Antibody Fv design against a Parvarchaeum acidophilus thioesterase

The most distinctive residue of this site is a loop lysine, which the starting antibody meets with heavy-chain aspartates. It belongs to the target, a thioesterase superfamily protein from Parvarchaeum acidophilus. All structures and outcomes here are computed, and none comes from an experiment.

Target sequence: MENMYSFAEDVKIYDTDAQGIVHYAGYYRFFTDAMQEFIRSKGYKFPIIDDKHWFVVIESNAKYIKSARLGETLTTYLTISKVSNKIIRFDFDIKRDDDIICQGYLLHICIDKNSWKSTEIPQELLDLLNK

Starting Fv: VH: DVQLQESGPSLVKPSQTLSLTCSVTGDSITNDDWSWIRKFPGNRLEYMGYVDDEGKTFYNPSLKSRISITRDTSKNQYYLDLNSVTTEDTATYYCANDSGEYWGQGTLVTVSA VL: DIVLTQSPATLSVTPGNSVSLSCRASQSVHIVLHWYQQKSHESPRLLIKYASILESGIPSRFSGSGSGTDFTLSINSVETEDFGMYFCQQSYNDLSTFGGGTKLEIK

This is the structural model for those sequences.
């Protein structure tokens, strides 16, 4: 996929352990922030996409490659792929400059927010994600 | 309480179109995705396709040239049309919501000369 | 197409004993795998969704586990009403597919 979004942000004190090193859960904040800002940049309110559709995470994964410290700036690169008509995947690379710090993904299923049953991803959203 | 019921002919001649109706009660068909599944002799299940909450369809590629799934929201029904049937299309046909919580009782359709 | 291989094809059990049924996918479906029961002359009945989530109204003796390519349906203390066919289904890809089934029968 040629459409790569990136979002830079500083490591915050609440991302880190007592020694100022990002703990494993802190990297999920970087994933989520990048994903949320991308979705909002396309005109949607995360996690409620419209009056009917909601995305729910059904699997997450992270691989911790190098440590990061309080006050460092990390850039999260994300790519988005359609797995099926009902399932979308966000892939993330967190980098400090050219160094890969953490890699991971979030796998989402589209649900009807009223019935909580799986449903097809709105075509309008799929069209916007490909732009 | 959502309920589904299949209706249509039990016998269809080769080369004709198999047409089935699924009647849904207890919820609007605009609130879910609705599928057709068939069970062949020998207990093999095959997913045929669905119509979504907005009327868009997905078809099993092996059936794509022959299948049509449509709906009528005013009657709260959706339909299966399978063209140019052969004896290999003999199966029990089920309608179901696509997530699998609700199924019709199934209708056996025999394709025979 | 994602092929689901169920084993064993037939499983004979005395009521009261516990059993495990296997479903193996030809490629990863993550947790997007569901289990159904089908008794003679009945429609399929959803038991487990998303590998491990018990459907409402299903007895707690049923449980599911696994992710990726290897999945298990477990029945603790089989009851006489549990005999019948069991199918796994993946809905990870657009084309949903079913396993060939396991017949659970009285020993």
């Amino acid at each position: 996929m040629e459409n790569m979004y990136s979002f830079a942000e500083d490591v915050k004190i609440y991302d880190t352990d007592a020694q100022g090193i990002v703990h494993y859960a802190g990297y999920y904040r970087f994933f989520t922030d990048a994903m949320q800002e991308f979705i909002r940049s396309k005109g949607y309110k995360f996690p409620i996409i419209d009056d009917k559709h909601w995305f729910v995470v059904i699997e997450s994964n992270a691989k911790y490659i190098k440590s990061a410290r309080l006050g460092e700036t990390l850039t999260t690169y994300l790519t988005i792929s359609k797995v099926s008509n009902k399932i979308i995947r966000f892939d993330f690379d967190i980098k400090r400059d050219d160094d890969i710090i953490c890699q991971g993904y979030l796998l989402h299923i589209c649900i009807d927010k009223n019935s909580w049953k799986s449903t097809e991803i709105p075509q309008e959203l799929l069209d916007l994600l490909n732009k | 309480d959502v309920q589904l019921q299949e209706s249509g002919p039990s016998l269809v001649k080769p080369s004709q179109t198999l047409s089935l109706t699924c009647s849904v009660t207890g919820d609007s068909i605009t609130n879910d995705d609705w599928s057709w599944i068939r069970k062949f002799p020998g207990n093999r299940l095959e997913y045929m396709g669905y119509v979504d909450d907005e009327g868009k369809t997905f078809y099993n590629p092996s059936l794509k040239s022959r299948i049509s799934i449509t709906r009528d929201t005013s009657k709260n029904q959706y339909y299966l049309d399978l063209n140019s049937v052969t004896t290999e299309d003999t199966a029990t046909y089920y309608c179901a919501n696509d997530s699998g919580e609700y199924w019709g009782q199934g209708t056996l359709v025999t394709v025979s000369a | 197409d994602i092929v689901l291989t169920q084993s064993p094809a037939t499983l004979s059990v005395t009521p009261g004993n516990s059993v495990s049924l296997s479903c193996r996918a030809s490629q990863s479906v993550h947790i997007v795998l569901h289990w159904y029961q089908q008794k003679s002359h009945e429609s399929p009945r959803l038991l487990i969704k998303y590998a491990s989530i018990l459907e409402s109204g299903i007895p707690s003796r049923f449980s599911g586990s696994g992710s990726g390519t290897d999945f298990t349906l477990s029945i603790n203390s089989v009851e006489t009403e549990d005999f019948g066919m069991y199918f796994c289904q993946q809905s990870y890809n657009d084309l949903s597919t079913f396993g060939g089934g396991t017949k659970l029968e009285i020993k």

HC and LC mark the antibody's heavy and light chains, each numbered sequentially, and residues without a prefix are the target's. The lysine is K86. At the start, the HC covers K86 and the loop from K117 to E120, while the LC lies across strands bearing I58, E59, I87, Y105, L107 and I109. Each variant is built on and compared with the baseline, the best design so far.

1. Flag on HC K56R with LC I31V: a predicted affinity gain. In CDR-H2, HC R56 keeps the lysine's salt bridge to E120, and also packs against E120 and hydrogen-bonds to the I121 backbone. LC V31 rests on I58 as the isoleucine did, while HC D33 loses a hydrogen bond to the E120 backbone. Arginine's broader reach may explain the gain, but neither substitution is tested alone. Both enter the baseline.

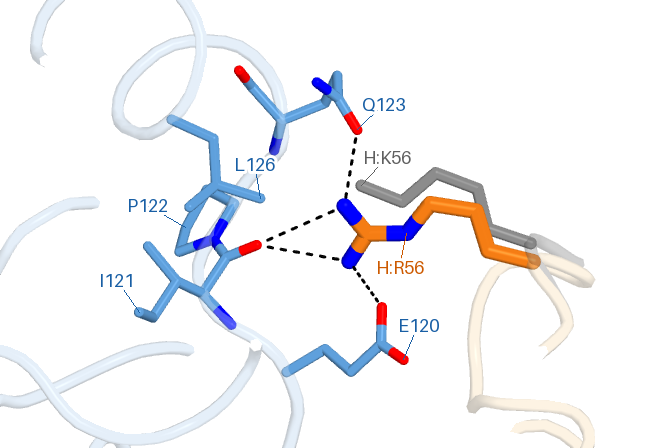
HC K56R near E120, I121 and Q123, with the old side chain gray, the new one orange and target residues blue. These views use one predicted model apiece and draw its polar contacts as dashes; the text goes by what most predictions agree on, which may be fewer bonds.

2. Relative to the baseline, HC D33S, HC D98R and LC D94N together make the predicted interaction much weaker. No reliable complex emerges, so only the old contacts are known. HC D33 and HC D98 both form salt bridges with K86, and LC D94 hydrogen-bonds to N85. Removing both acids and putting an arginine beside the lysine plausibly turns attraction into repulsion. The baseline stays.

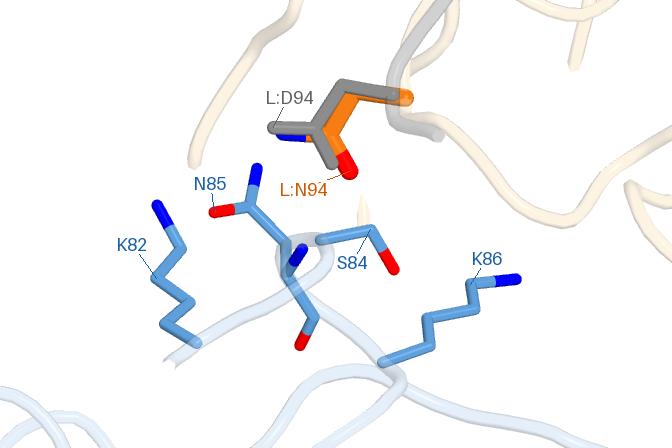
LC D94N, laid onto the baseline's pose, near K82, S84, N85 and K86.

3. Per the model, HC E101D with LC Y92V probably lowers affinity sharply, and the binder's placement becomes uncertain. In the baseline, HC E101 lies against K117, while LC Y92 in CDR-L3 packs on V83 and L107 and bonds to S84 through its backbone. Both replacements are shorter, and losing the ring may leave a hydrophobic gap. Neither is kept.

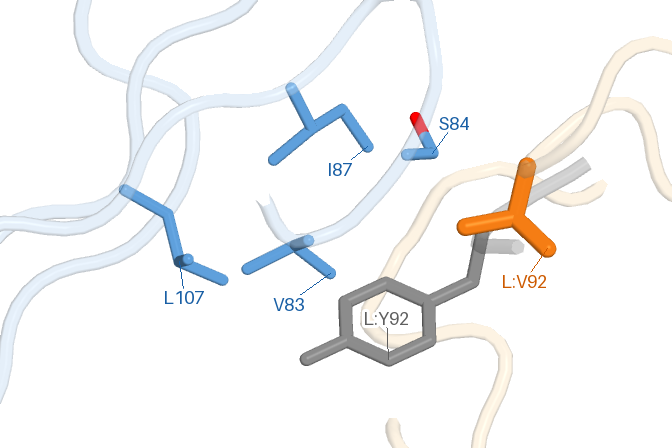
LC Y92V near V83, S84, I87 and L107.

4. What LC H30Y produces is much weaker predicted binding, without a dependable pose. This CDR-L1 histidine hydrogen-bonds to E59 and R89 and packs against E59, Y105 and L107. Tyrosine could in principle offer both a ring and hydrogen bonds, so the old contacts do not explain the failure in this background. The histidine stays.

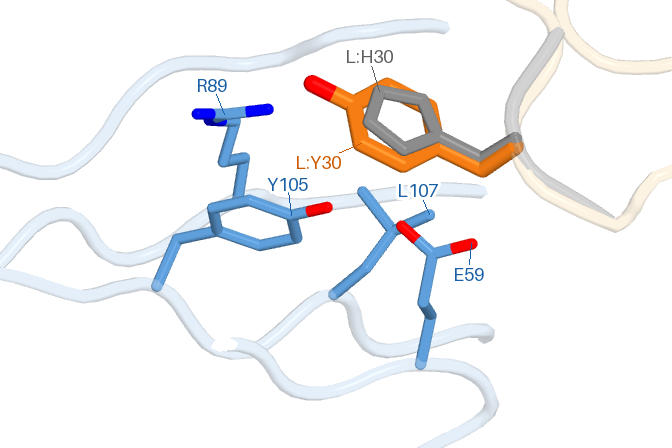
LC H30Y, laid onto the baseline's pose, near E59, R89, Y105 and L107.

5. The LC N93H variant is predicted to bind far less avidly than the baseline and is set aside. The CDR-L3 asparagine only grazes V83 and S84, yet the model cannot place the variant with confidence. Such light contact explains little, though a ring might crowd the site or disturb the loop.

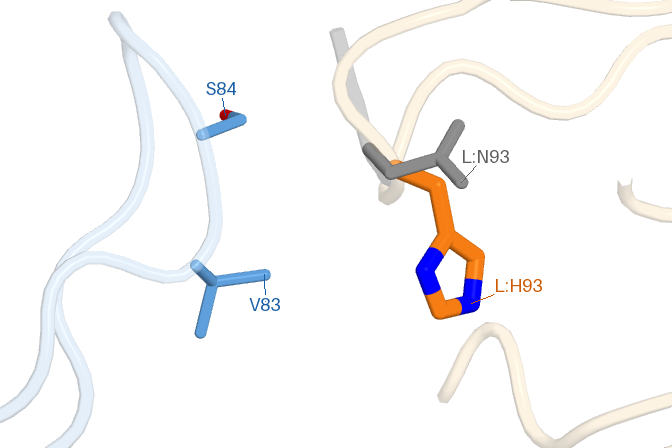
LC N93H, laid onto the baseline's pose, near V83 and S84.

6. Flag on LC H30D: a large predicted affinity loss, again with no trustworthy pose. Aspartate might pair with R89, but it gives up the ring that covers Y105 and L107 and brings negative charge toward E59. Those costs probably dominate, and the baseline is unchanged.

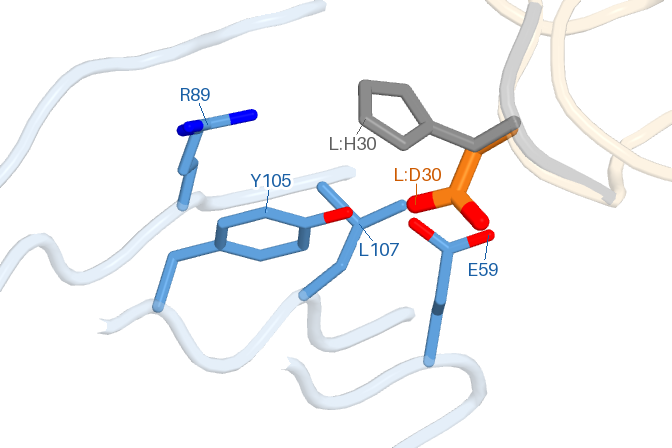
LC H30D, laid onto the baseline's pose, near E59, R89, Y105 and L107.

7. Relative to the baseline, HC D52S makes the predicted interaction much stronger. The CDR-H2 aspartate presses against E120, acid against acid. Serine keeps the packing and hydrogen-bonds to E120, so a likely repulsion becomes an attraction. HC D33 also regains its bond to the E120 backbone, and HC R56 reaches Q123. This single substitution is carried forward.

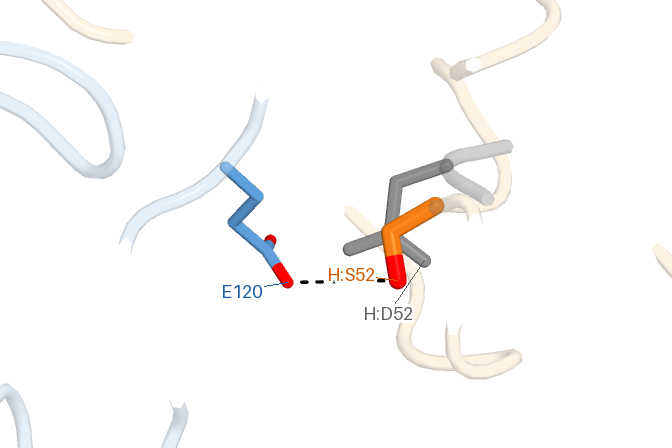
HC D52S beside E120.

8. Per the model, HC D33L, HC S99D and LC H30Y together probably boost affinity. HC L33 in CDR-H1 trades its K86 salt bridge and hydrogen bonds for packing on T119. HC D99 in CDR-H3, replacing a serine that hardly engages the target, picks up K86 and hydrogen-bonds to the side chain and backbone of S118. LC Y30 leaves E59, bonds to R89 and still covers Y105 and L107. Nearby, HC D27 gains a salt bridge to K117, while LC Y92 loses contact with V83 and S84. The tyrosine that fails alone in variant 4 is thus accommodated in a changed background, though it may not itself help. All three join the baseline.

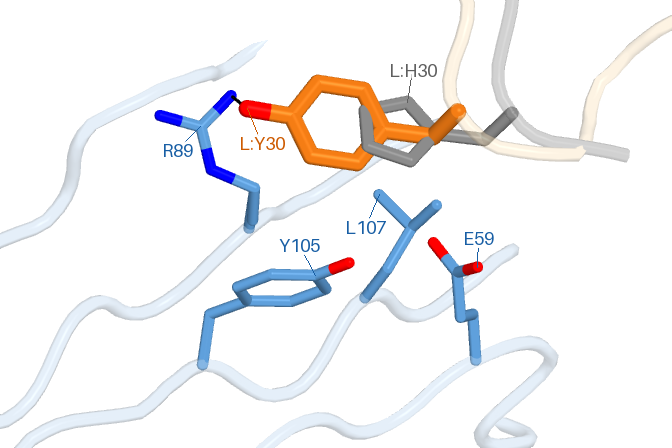
LC H30Y near E59, R89, Y105 and L107.

9. What HC F58L with LC D94N produces is essentially unaltered predicted binding. HC position 58 only brushes N85 with either side chain. LC N94 retains the aspartate's packing on S84 and N85 and its bond to the N85 backbone, and adds another hydrogen bond to N85. Charge seems dispensable here, which points to the HC substitutions as the trouble in variant 2. The baseline stands.

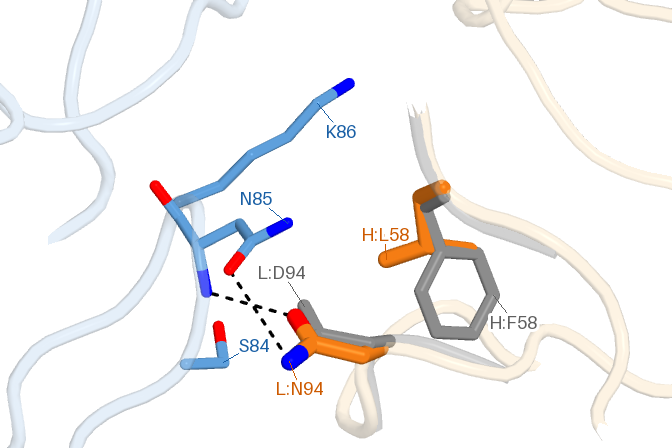
LC D94N and HC F58L near S84, N85 and K86.

10. The variant with HC R56Q and LC D94Q is predicted to bind less avidly than the baseline. Neutral HC Q56 loses the salt bridge and scarcely reaches E120. The longer LC Q94 still packs on N85 but loses S84 and the backbone hydrogen bond. HC D53 also loses a bond to T119. Either substitution could be responsible, and both are dropped.

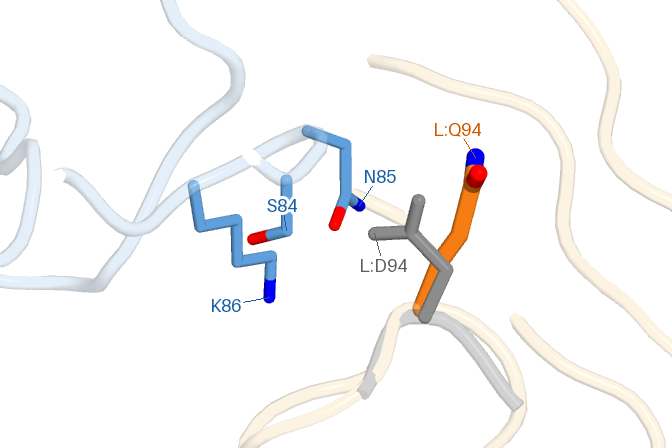
LC D94Q near S84, N85 and K86.

11. Flag on HC L33F, HC R56T and LC Y30S: a large predicted affinity loss. HC F33 spreads beyond T119 onto K86 and E120, while HC S52 loses its hold on E120, perhaps crowded out. HC T56 offers E120 a hydrogen bond in place of a salt bridge. LC S30 bonds to E59 but abandons R89, Y105 and L107. The added contacts apparently cannot offset the lost charge pairing and ring packing. None of the three is kept.

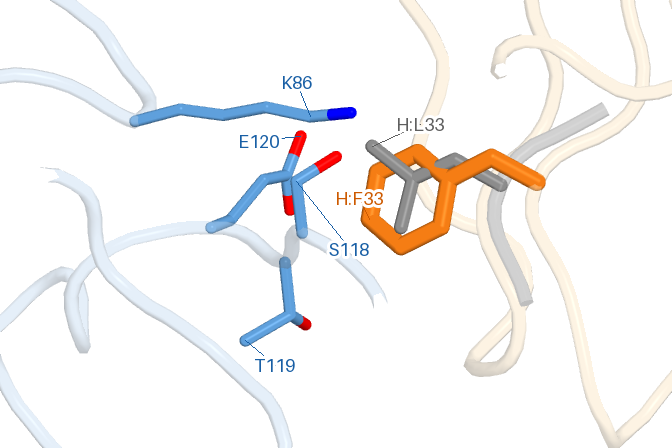
HC L33F near K86, S118, T119 and E120.

12. Relative to the baseline, HC S52D with HC D98S makes the predicted interaction far weaker. HC D52 again sets an acid against E120, undoing variant 7, and HC S98 reduces a K86 salt bridge to a hydrogen bond. LC Y30 also loses its bond to R89. The restored repulsion is probably costly, while the share due to HC D98S is unknown. The baseline holds.

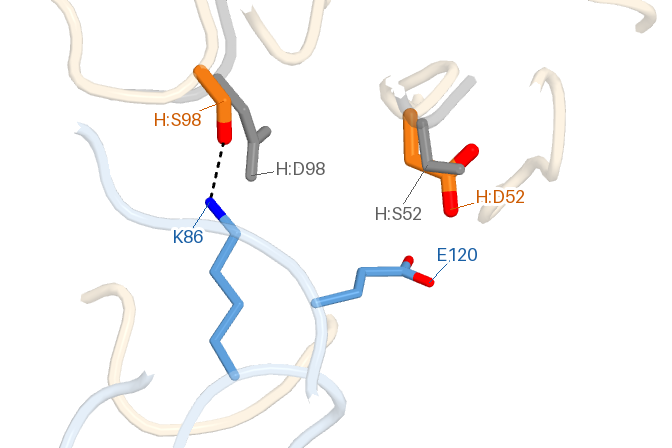
HC S52D and HC D98S near K86 and E120.

13. Per the model, HC F58L with LC Y92F probably lowers affinity. LC Y92 now packs on K82 and I87 and hydrogen-bonds to R89. Phenylalanine keeps that packing and adds L107, but has no hydroxyl for R89, and LC Y50 slips off I58. Since HC L58 still just skims N85 and is tolerated in variant 9, the missing hydroxyl is the likelier cause. The pair is discarded.

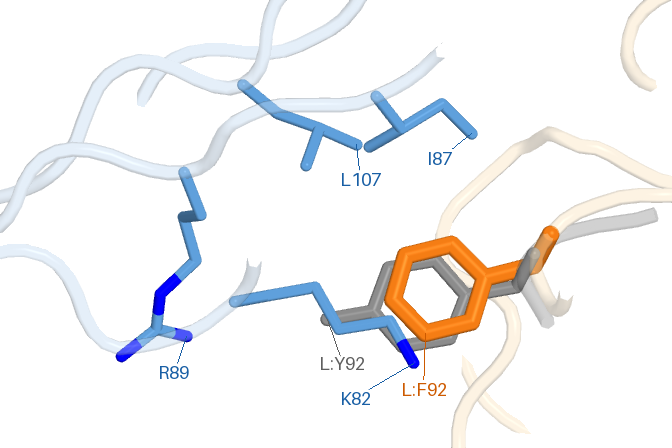
LC Y92F near K82, I87, R89 and L107.

14. What HC D99N produces is weaker predicted binding. Asparagine preserves the hydrogen bonds to S118 but cannot form the salt bridge with K86. Contacts also shift at K117, which gains HC E101 but loses its salt bridge to HC D27. With side-chain shape nearly unchanged, the charge appears to be what matters. The aspartate stays.

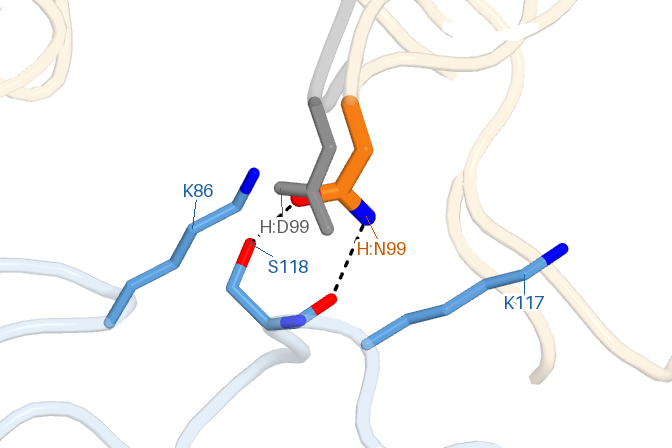
HC D99N near K86, K117 and S118.

15. The variant with LC V32I and LC D94L is predicted to bind much less avidly than the baseline. LC I32 extends its packing from I87 to I58 and L107. LC L94 touches N85 but, like glutamine before it, loses S84 and the backbone hydrogen bond. A nonpolar side chain probably suits this polar loop poorly, although crowding by the isoleucine cannot be excluded. Neither is adopted.

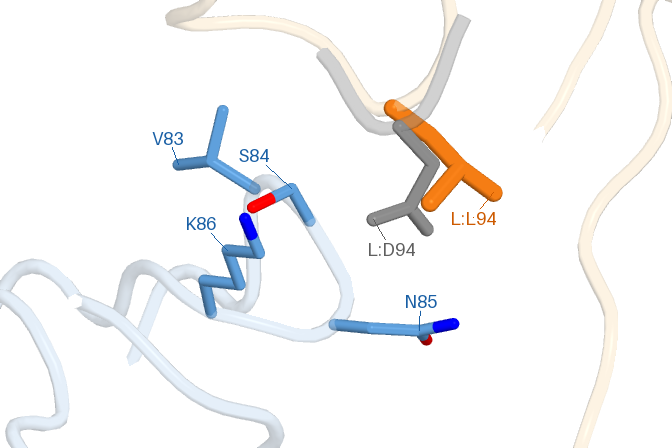
LC D94L near V83, S84, N85 and K86.

The best design is variant 8, which carries HC D33L, D52S, K56R and S99D with LC H30Y and I31V. It is predicted to bind far better than the starting Fv, and its modelled interface is confident.

Final Fv: VH: DVQLQESGPSLVKPSQTLSLTCSVTGDSITNDLWSWIRKFPGNRLEYMGYVSDEGRTFYNPSLKSRISITRDTSKNQYYLDLNSVTTEDTATYYCANDDGEYWGQGTLVTVSA VL: DIVLTQSPATLSVTPGNSVSLSCRASQSVYVVLHWYQQKSHESPRLLIKYASILESGIPSRFSGSGSGTDFTLSINSVETEDFGMYFCQQSYNDLSTFGGGTKLEIK

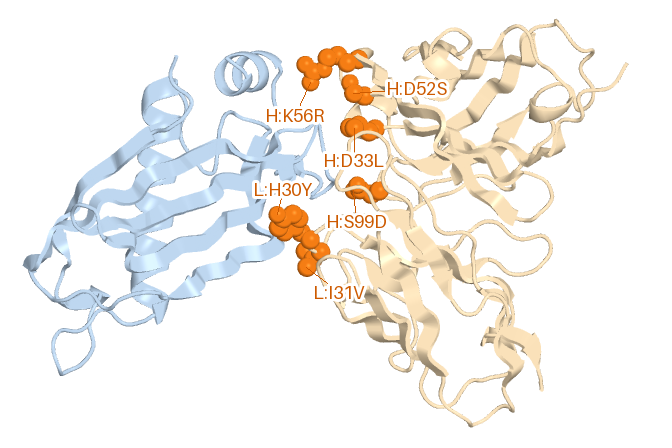
The final complex, with the target pale blue, the binder pale orange and side chains that differ from the start as orange spheres.

On the HC, the predictions favor matching the target's charges. K86 wants acids at HC 98 and 99, with the clearest evidence at 99, and K117 pairs with HC D27 and D32. E120 wants a small neutral hydrogen-bond donor at HC 52 and a positive side chain such as arginine at HC 56, alongside the hydrogen bond from HC Y50. Leucine at HC 33 is accepted against T119 when HC D99 is present to meet K86.

On the LC, the predictions favor a ring at LC 30 over Y105 and L107, with the choice of histidine or tyrosine depending on the background. Tyrosine at LC 92 supplies both packing and a hydroxyl for R89. Valines at LC 31 and 32, with LC Y50, cover I58, I87 and I109. The loop around N85 suits short polar side chains: asparagine at LC 93, and aspartate or asparagine at LC 94.

The predictions argue against an acid at HC 52 or LC 30, histidine at LC 93, and removing negative charge near K86. With weaker evidence, because these changes come in combination, they also discourage a neutral HC 56, a bulky ring at HC 33, and longer or nonpolar side chains at LC 94.